Interviewer: The target is a phosphatidylglycerol/phosphatidylinositol transfer protein from Boletales: MYFLKAALSLALLAGSALAQSTQLTLPAPYSTLIPGDNVTVRVGMGGYPENIDVVAMVIGLAACYDSECFPPTDTMGTILYQGPYKPVSGQYYEDFTVTVPKTFIPGKAALNVINFFMVGASYQPNVQYLNETVFIASLT

The starting antibody Fv, numbered sequentially along each chain, is: VH: EVTLKESGPALVKPTQTLTLTCTFSGFPFNTKSIRIGWIRQPPGKALEWLANIYYTDNKYYNPSLKNRLTISKDTSKNQVVLTMTNMDPVDTATYYCARNYETPIDVWGQGTMVTVSS VL: DIQMTQSPSSLSASVGDRVTITCLASEDIFDELAWYQQKPGKAPKLLIYAADKLESGVPSRFSGSGSGTDYTLTISSLQPEDFATYYCQQAVGNEITFGGGTKVEIK

In silico complex, binder last:
């Protein structure tokens, strides 16, 4: 079984057993966020053929400099949420109400997500990184 | 090499529906950094954005044309399709397929001229 | 809905001239401004993105500047191949808006 996985790694990555994906669907990309306000962050995980055990969901907001944003593998920025992922029964997403820090620098920013989860009875660890670009308004 | 290629009719009669297909190649359409969409340009006039689509099927339309436009994709064929209803001679223009990478349009198709006349 | 006001609508210039084109946004676009060059019968070509960043393969005589709502494209020494129409563009909020264009003509 493991030899088949190793021998067909690219094909298995395209196969159903590895089609588990996290999606960031709210806010819309390129939205303007207001410092001090609440923002709904929607994180989806599609249906899987196996049990999923989310260990940690992390949401961060990182300022971009000179219109350049670092990927979430380099920086998460300010952590807005860390904790469980517990979508309501029958839906494949959870909405997190997070607050944009009042002192967050205006301009381009990256809204980042880390999803650390286990798959199946073997507790296969998976880490997925998501990001999207947003803009932070000036309060003046 | 990234390419976008428009196809569709060169001539449409007033009131008919225009269907344009953009066939893209050279990149995966699987990230939020990429949008594919349509811009038109009437002869001698400015560029006008029509619609964009994300790989997630999120769609955005020019508000002034929203009720006439539908954008869709067929990922198995690497195609993005625009339909525009109730064509009028003022809709005579060159229609471009375009890719946004992040916010700028970094790749344009060569464009296809669509004439609307009786 | 962000409106882009581009000026002038046309200008005449000689080879070697410095040319300046401006774009005003109706609200802050966070330096998310692109400039395009279009020659007759051709698709537009990206010159500048993020207000001041030069696209690969674009000559260094092109430069962009500005912030907030006020943006400028400068051609430091106009060349024969630079006679074209120029457009600015923003895409904040997923609604794309172009400026009205500036036609640069030979004097």
């Amino acid at each position: 079984m493991y030899f088949l996985k190793a021998a067909l790694s690219l094909a298995l990555l395209a196969g159903s057993a590895l089609a588990q994906s996290t999606q960031l669907t709210l806010p819309a990309p390129y939205s303007t966020l207001i410092p001090g306000d609440n923002v709904t962050v929607r994180v989806g995980m599609g249906g899987y053929p196996e049990n999923i055990d989310v260990v940690a969901m992390v949401i961060g907001l990182a300022a971009c400099y000179d219109s350049e944003c670092f990927p979430p593998t380099d920086t998460m920025g300010t952590i807005l949420y860390q904790g469980p992922y517990k979508p309501v029964s029958g839906q494949y997403y959870e909405d997190f109400t997070v607050t944009v820090p009042k002192t967050f620098i205006p301009g381009k920013a990256a809204l980042n997500v880390i999803n650390f989860f286990m798959v199946g009875a073997s507790y296969q660890p998976n880490v997925q990184y998501l990001n999207e670009t947003v803009f932070i308004a000036s309060l003046t | 090499e990234v390419t976008l290629k428009e196809s569709g009719p060169a001539l449409v009669k007033p009131t008919q529906t225009l269907t344009l297909t953009c066939t893209f190649s050279g990149f995966p359409f699987n990230t939020k950094s990429i949008r594919i969409g349509w811009i038109r340009q009437p002869p001698g006039k400015a560029l006008e954005w029509l619609a964009n689509i994300y790989y997630t099927d999120n769609k955005y339309y020019n508000p002034s044309l929203k009720n006439r436009l539908t954008i869709s994709k067929d990922t198995s064929k690497n195609q993005v399709v625009l339909t525009m209803t109730n064509m009028d001679p003022v809709d005579t223009a060159t229609y471009y397929c375009a890719r946004n990478y992040e916010t700028p349009i970094d790749v344009w198709g060569q464009g296809t001229m669509v004439t609307v006349s009786s | 809905d962000i409106q882009m006001t581009q000026s002038p609508s046309s200008l005449s210039a000689s080879v070697g001239d410095r040319v300046t084109i401006t774009c005003l946004a109706s609200e802050d676009i966070f330096d998310e401004l692109a400039w395009y060059q279009q020659k007759p019968g051709k698709a537009p070509k990206l010159l500048i993105y993020a207000a001041d960043k030069l696209e690969s393969g674009v000559p260094s005589r092109f430069s962009g500047s500005g912030s907030g709502t006020d943006y400028t494209l400068t051609i430091s020494s106009l060349q024969p191949e630079d006679f074209a129409t120029y457009y600015c563009q923003q895409a904040v909020g997923n609604e794309i808006t172009f400026g009205g264009g500036t036609k640069v003509e030979i004097k």

Designer: All structures and outcomes here are computed predictions, with no laboratory measurement behind them.

Interviewer: What happens with VH Glu102→Ile/Thr103→Asn?

Designer: Both CDR-H3 residues meet the target's loop residue Tyr30, Glu102 by a hydrogen bond and Thr103 by packing. The variant ranks far worse than the start, which remains the working design. No reliable binding geometry emerges, so disruption around Tyr30 is only an inference.

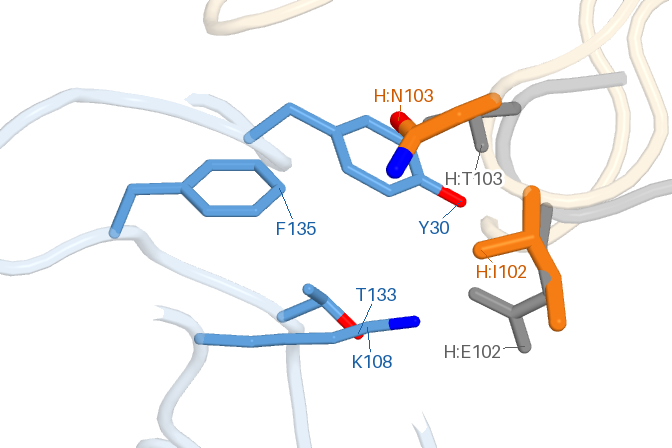
VH Glu102→Ile/Thr103→Asn near target Tyr30 and Lys108, with old side chains gray, new ones orange and target residues blue. Each close-up shows one of several predicted models, with close polar atoms joined by dashes; the discussion ignores those that don't recur across predictions.

Interviewer: And VH Thr103→Leu/VL Glu32→Trp?

Designer: Thr103 rests against target Tyr30, while Glu32 in CDR-L1 forms a salt bridge with target Lys108 and touches Phe135. Predicted binding is much weaker, and the antibody's placement is uncertain. Tryptophan cannot replace the charge, and either larger side chain could crowd the interface.

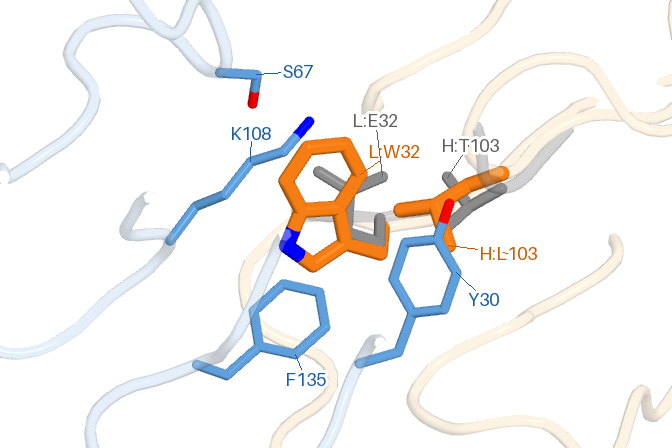
VH Thr103→Leu/VL Glu32→Trp overlaid on the starting pose, with target Tyr30, Lys108 and Phe135.

Interviewer: What about VH Glu102→Met/VL Phe30→Leu?

Designer: Glu102 hydrogen-bonds to target Tyr30, and Phe30 in CDR-L1 covers target Gly107, Phe135 and Ile136. The pair is predicted to be very damaging, with no dependable contacts to inspect. Losing the carboxylate, the broad aromatic face or both may be responsible.

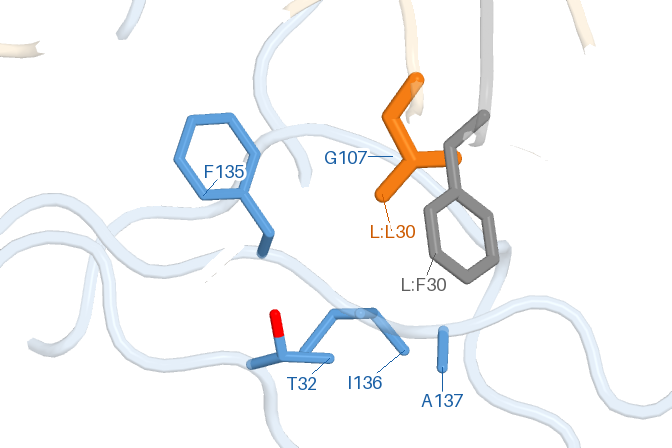
VL Phe30→Leu beside target Gly107, Phe135 and Ile136.

Interviewer: How does VL Glu32→Leu/Asn94→Leu fare?

Designer: Glu32 pairs with target Lys108, and Asn94 in CDR-L3 hydrogen-bonds to the backbone of target Pro29. This variant underperforms badly in silico. Its docking is unresolved, but leucine can make neither polar interaction, which plausibly explains the drop.

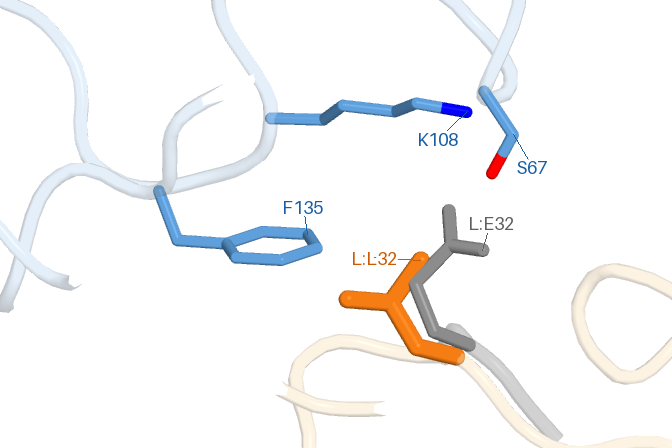
VL Glu32→Leu overlaid on the starting pose, with target Ser67, Lys108 and Phe135.

Interviewer: What does VH Ser33→Asp/Tyr101→Asp do?

Designer: Ser33 in CDR-H1 only grazes target Tyr30, and Tyr101 in CDR-H3 has no consistent target contact. The variant ranks better and becomes the working design. Asp33 now hydrogen-bonds to Tyr30, while Asp101 still has no partner. The antibody shifts: VH Lys32 leaves target Leu24 and Glu132 for Asn131, VH Tyr54 bonds to the target's Pro29 backbone, and VH Arg35 loosens from Tyr30. A carboxylate suits a tyrosine hydroxyl, but either substitution could contribute.

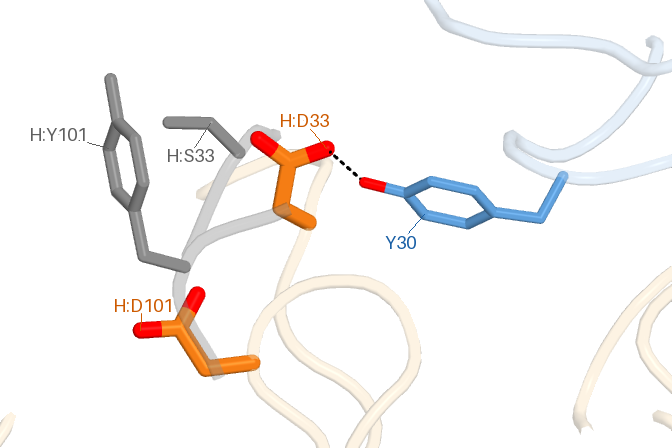
VH Ser33→Asp/Tyr101→Asp with target Tyr30.

Interviewer: And VH Arg35→Met/Thr56→His?

Designer: Arg35 in CDR-H1 now just brushes target Tyr30, and Thr56 in CDR-H2 lies against target Thr25. This pair outperforms the working design in silico and is carried forward. His56 packs against and hydrogen-bonds to the target's strand residue Gln23, whereas Met35 makes no lasting contact. VH Lys32 gains a hydrogen bond to target Asn131 and VL Lys53 a salt bridge to target Asp66, although VH Tyr54 and Asn58 lose bonds to the target backbone. Histidine's longer polar reach may help, but its effect is not separated from methionine's.

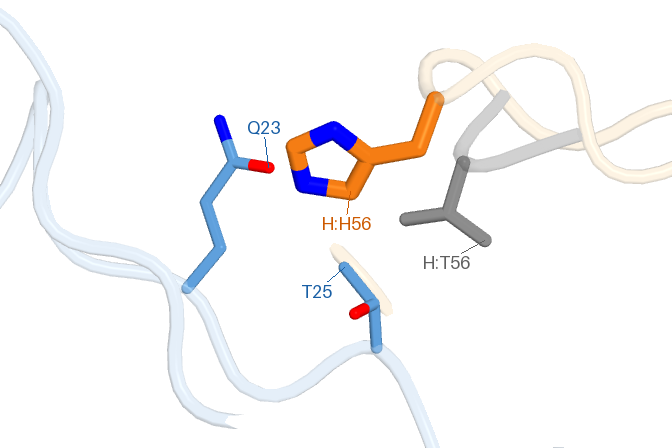
VH Thr56→His beside target Gln23 and Thr25.

Interviewer: What comes of VH Met35→Arg/VL Val92→Ile?

Designer: Met35 has no regular target partner, and Val92 in CDR-L3 sits against target Phe135. Predicted binding is weaker. Ile92 keeps that contact and Arg35 skims target Tyr30, but the newly gained bonds from VH Lys32 and VL Lys53 disappear. Either the restored charge or the extra bulk might disturb the fit.

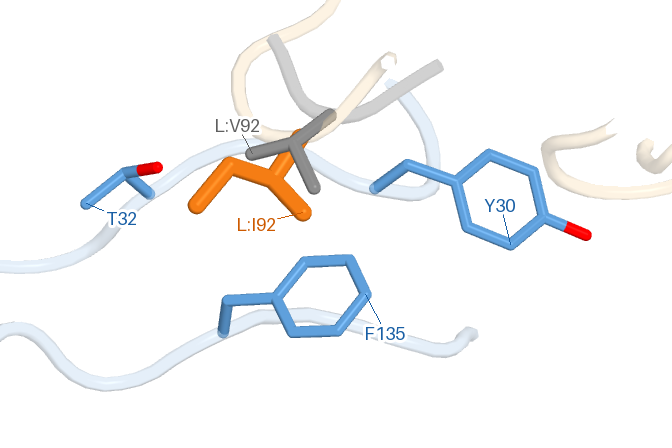
VL Val92→Ile with target Tyr30, Thr32 and Phe135.

Interviewer: What about VH Met35→Arg/Asp101→Tyr?

Designer: Neither residue steadily touches the target, yet reverting both is predicted to destabilize the complex greatly. The restored side chains hardly engage it either, while VH Lys32 loses contacts with target Asn131, and VL Phe30 with target Ala137. Direct contacts at the substituted positions do not explain this; loop shape or overall charge may matter.

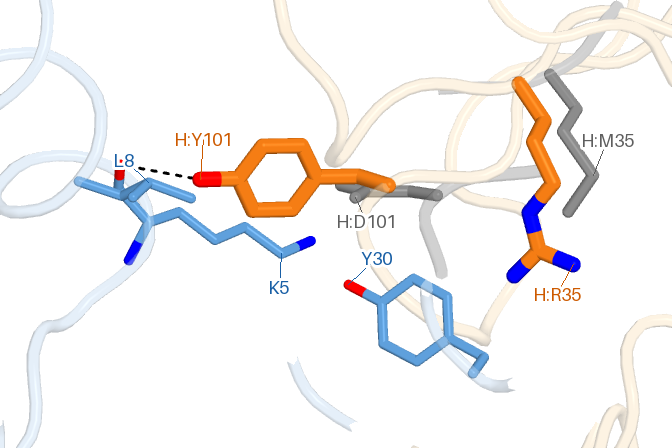
VH Met35→Arg/Asp101→Tyr with target Lys5, Leu8 and Tyr30.

Interviewer: And VH Tyr54→His/VL Val92→Ile?

Designer: Tyr54 in CDR-H2 leans on target Pro29, and Val92 on target Phe135. The variant ranks worse. His54 loses the proline contact, while Ile92 still meets Phe135. Tyrosine's larger ring probably fits proline better, though isoleucine may share the blame.

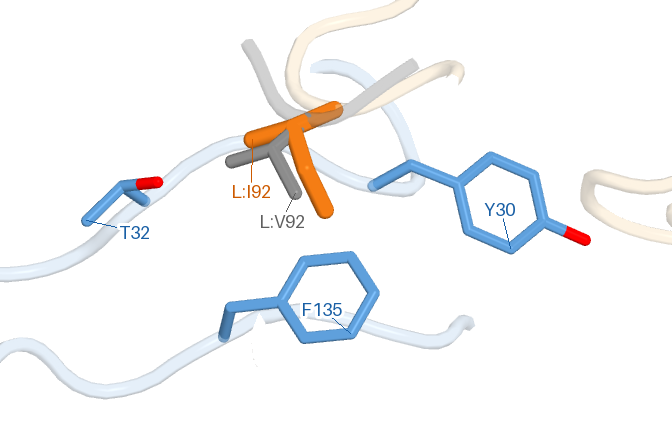
VL Val92→Ile near target Tyr30, Thr32 and Phe135.

Interviewer: How does VH Asp33→Ile/VL Glu32→Tyr do?

Designer: Asp33 bonds to target Tyr30, and Glu32 engages target Lys108 and Phe135. Replacing them is predicted to be severely damaging. No trustworthy arrangement results, perhaps because both acidic anchors are gone.

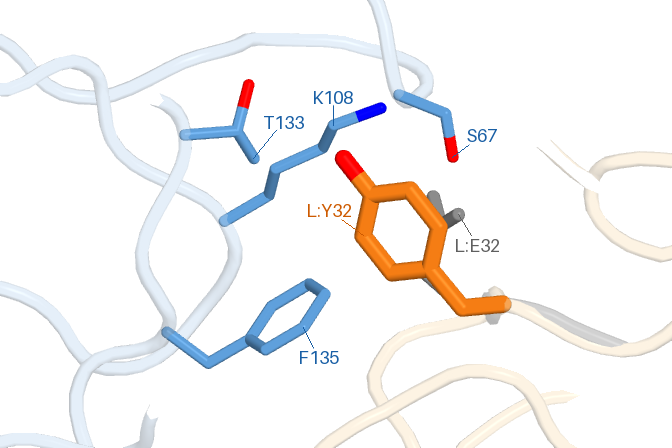
VL Glu32→Tyr overlaid on the working design's pose, with target Lys108, Thr133 and Phe135.

Interviewer: What happens with VL Asp52→Arg/Val92→Trp?

Designer: Asp52 in CDR-L2 sits near the like-charged target Asp66, and Val92 touches target Phe135. Predicted binding is far weaker. Arg52 finds no stable partner, while Trp92 spreads over target Gly107, Phe135 and Ile136. The antibody moves, separating VL Phe30 from Phe135 and VL Lys53 from Asp66. Tryptophan may compete for surface that Phe30 already covers, outweighing any relief of repulsion.

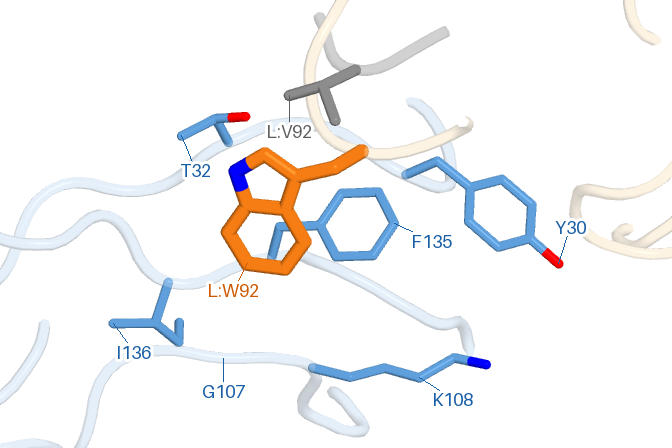
VL Val92→Trp with target Gly107, Phe135 and Ile136.

Interviewer: And VH Lys32→Asn/VL Val92→Ile?

Designer: Lys32 in CDR-H1 hydrogen-bonds to both backbone and side chain of target Asn131, while Val92 contacts target Phe135. The variant underperforms in silico. Asn32 scarcely reaches Asn131, Ile92 stays on Phe135, and VH Asp33 loses its bond to target Tyr30. Asparagine may be too short, but every variant containing Ile92 ranks worse, so the cause is ambiguous.

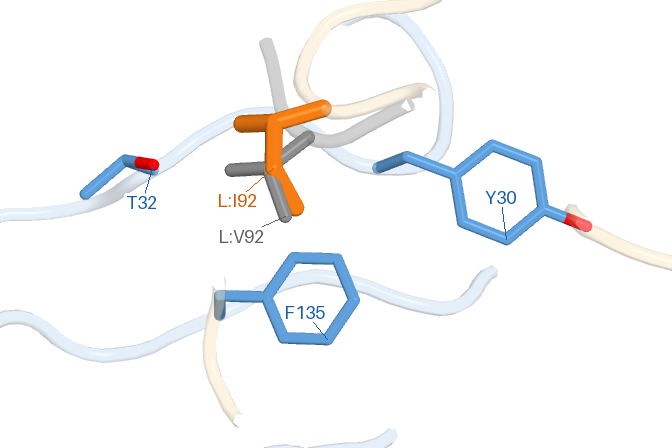
VL Val92→Ile alongside target Tyr30, Thr32 and Phe135.

Interviewer: What does VH His56→Thr/Asn58→Thr do?

Designer: His56 holds target Gln23, while its CDR-H2 neighbour Asn58 has no persistent contact. This ranks far worse. The threonines only brush target Thr25 and Ala28, the Gln23 bond is gone, and VL Phe30 slips off target Phe135 and Ala137. That suggests His56 helps orient the antibody, without isolating its role.

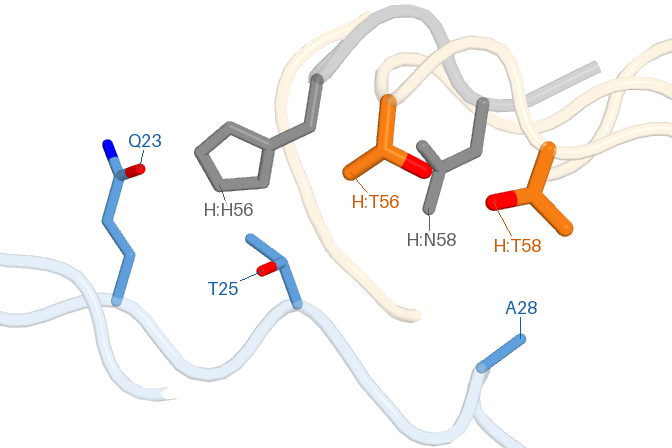
VH His56→Thr/Asn58→Thr with target Gln23, Thr25 and Ala28.

Interviewer: How about VH Thr103→Ala/VL Lys53→Arg?

Designer: Thr103 packs against target Tyr30, and Lys53 in CDR-L2 pairs with target Asp66. The substitutions are predicted to destabilize the complex markedly. Ala103 makes little contact, and VH Asp33 loses its Tyr30 bond. Arg53 bonds to the Asp66 backbone and moves its salt bridge to target Glu68. Those new interactions apparently cannot offset a looser hold on Tyr30, or are themselves less favorable.

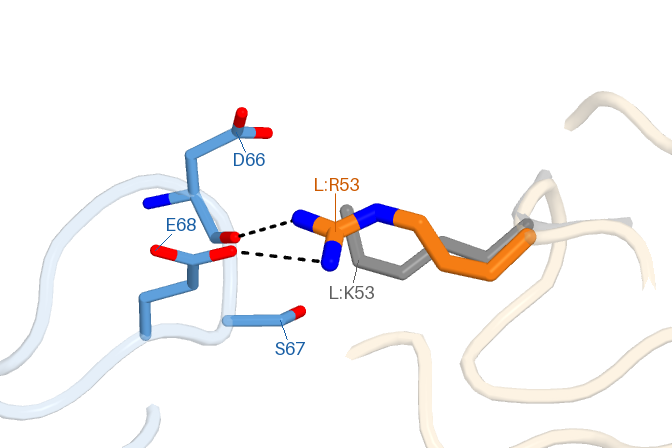
VL Lys53→Arg beside target Asp66, Ser67 and Glu68.

Interviewer: And VH Lys32→Tyr/Asp33→Trp?

Designer: These residues hydrogen-bond to target Asn131 and Tyr30, respectively. The variant underperforms by a wide margin in silico. Tyr32 keeps a bond to the Asn131 backbone and touches target Pro29 and Glu132, but Trp33 only grazes Pro29 and Tyr30. The pose shifts, and VL Lys53 loses target Asp66. Adjacent large rings probably fit this polar patch poorly.

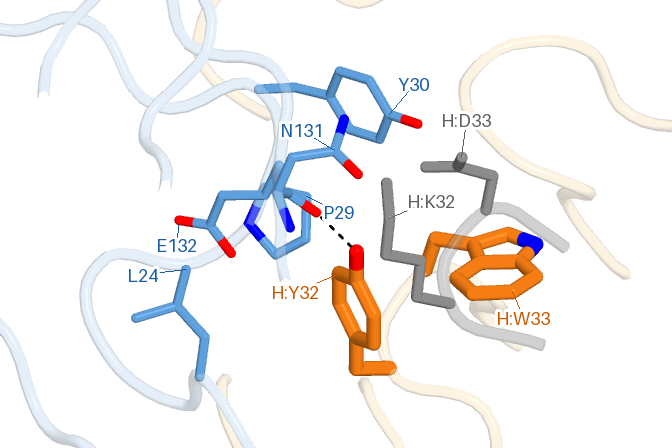
VH Lys32→Tyr/Asp33→Trp with target Pro29, Tyr30, Asn131 and Glu132.

Interviewer: What about VH Glu102→Asp/VL Phe30→Ser?

Designer: Glu102 now lightly touches target Tyr30 and Lys108, while Phe30 spans target Thr32, Gly107, Phe135, Ile136 and Ala137. Predicted binding is much weaker, with no clear placement of the antibody. Serine probably cannot cover that patch, though shortening the acid may also cost something.

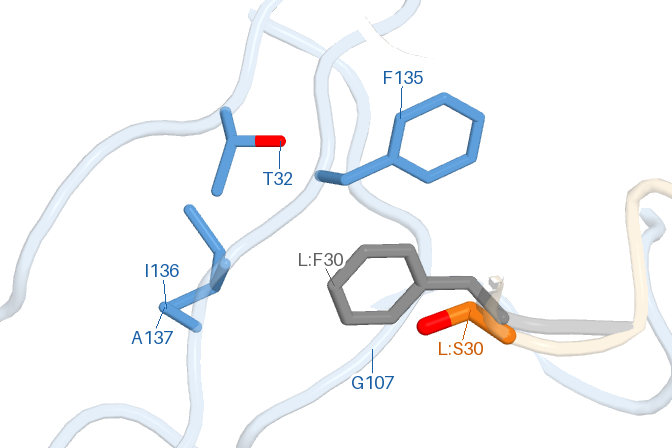
VL Phe30→Ser overlaid on the working design's pose, with target Thr32, Gly107, Phe135, Ile136 and Ala137.

Interviewer: Which design is best overall?

Designer: The one carrying VH Ser33→Asp/Arg35→Met/Thr56→His/Tyr101→Asp. It ranks far better than the start, with moderate confidence in its predicted interface: VH: EVTLKESGPALVKPTQTLTLTCTFSGFPFNTKDIMIGWIRQPPGKALEWLANIYYHDNKYYNPSLKNRLTISKDTSKNQVVLTMTNMDPVDTATYYCARNDETPIDVWGQGTMVTVSS VL: DIQMTQSPSSLSASVGDRVTITCLASEDIFDELAWYQQKPGKAPKLLIYAADKLESGVPSRFSGSGSGTDYTLTISSLQPEDFATYYCQQAVGNEITFGGGTKVEIK

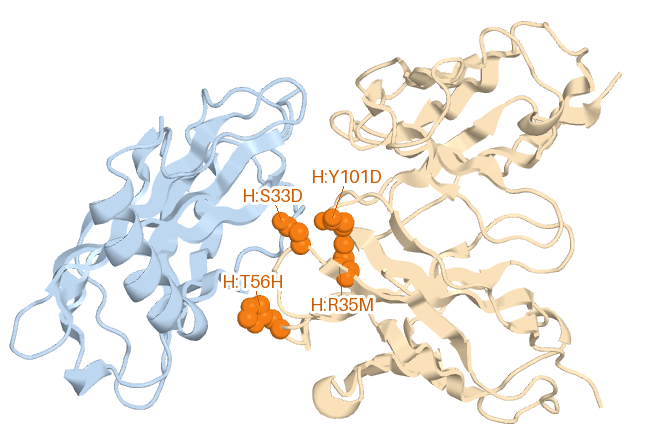
The whole final complex, with the target pale blue, the binder pale orange and side chains differing from the start as orange spheres.

Interviewer: What does this target want from a binder?

Designer: The predictions favor surrounding the target's Pro29–Tyr30 loop with a small acid at VH 33, tyrosine at VH 54, threonine at VH 103 and a backbone hydrogen bond from VL Gly93. They favor polar side chains with reach, VH Lys32 and His56, for target Asn131 and Gln23. Around target Phe135 they prefer aromatic VL Phe30 and compact VL Val92, with VL Glu32 and Lys53 complementing the charges of target Lys108 and Asp66.

They also support keeping VH Met35, Asp101 and Glu102 despite little direct contact, and avoiding extra bulk at VL 92, smaller residues at VL 30, and hydrophobic or aromatic replacements for the interface acids. Because all substitutions come in pairs, each single-position preference remains an inference.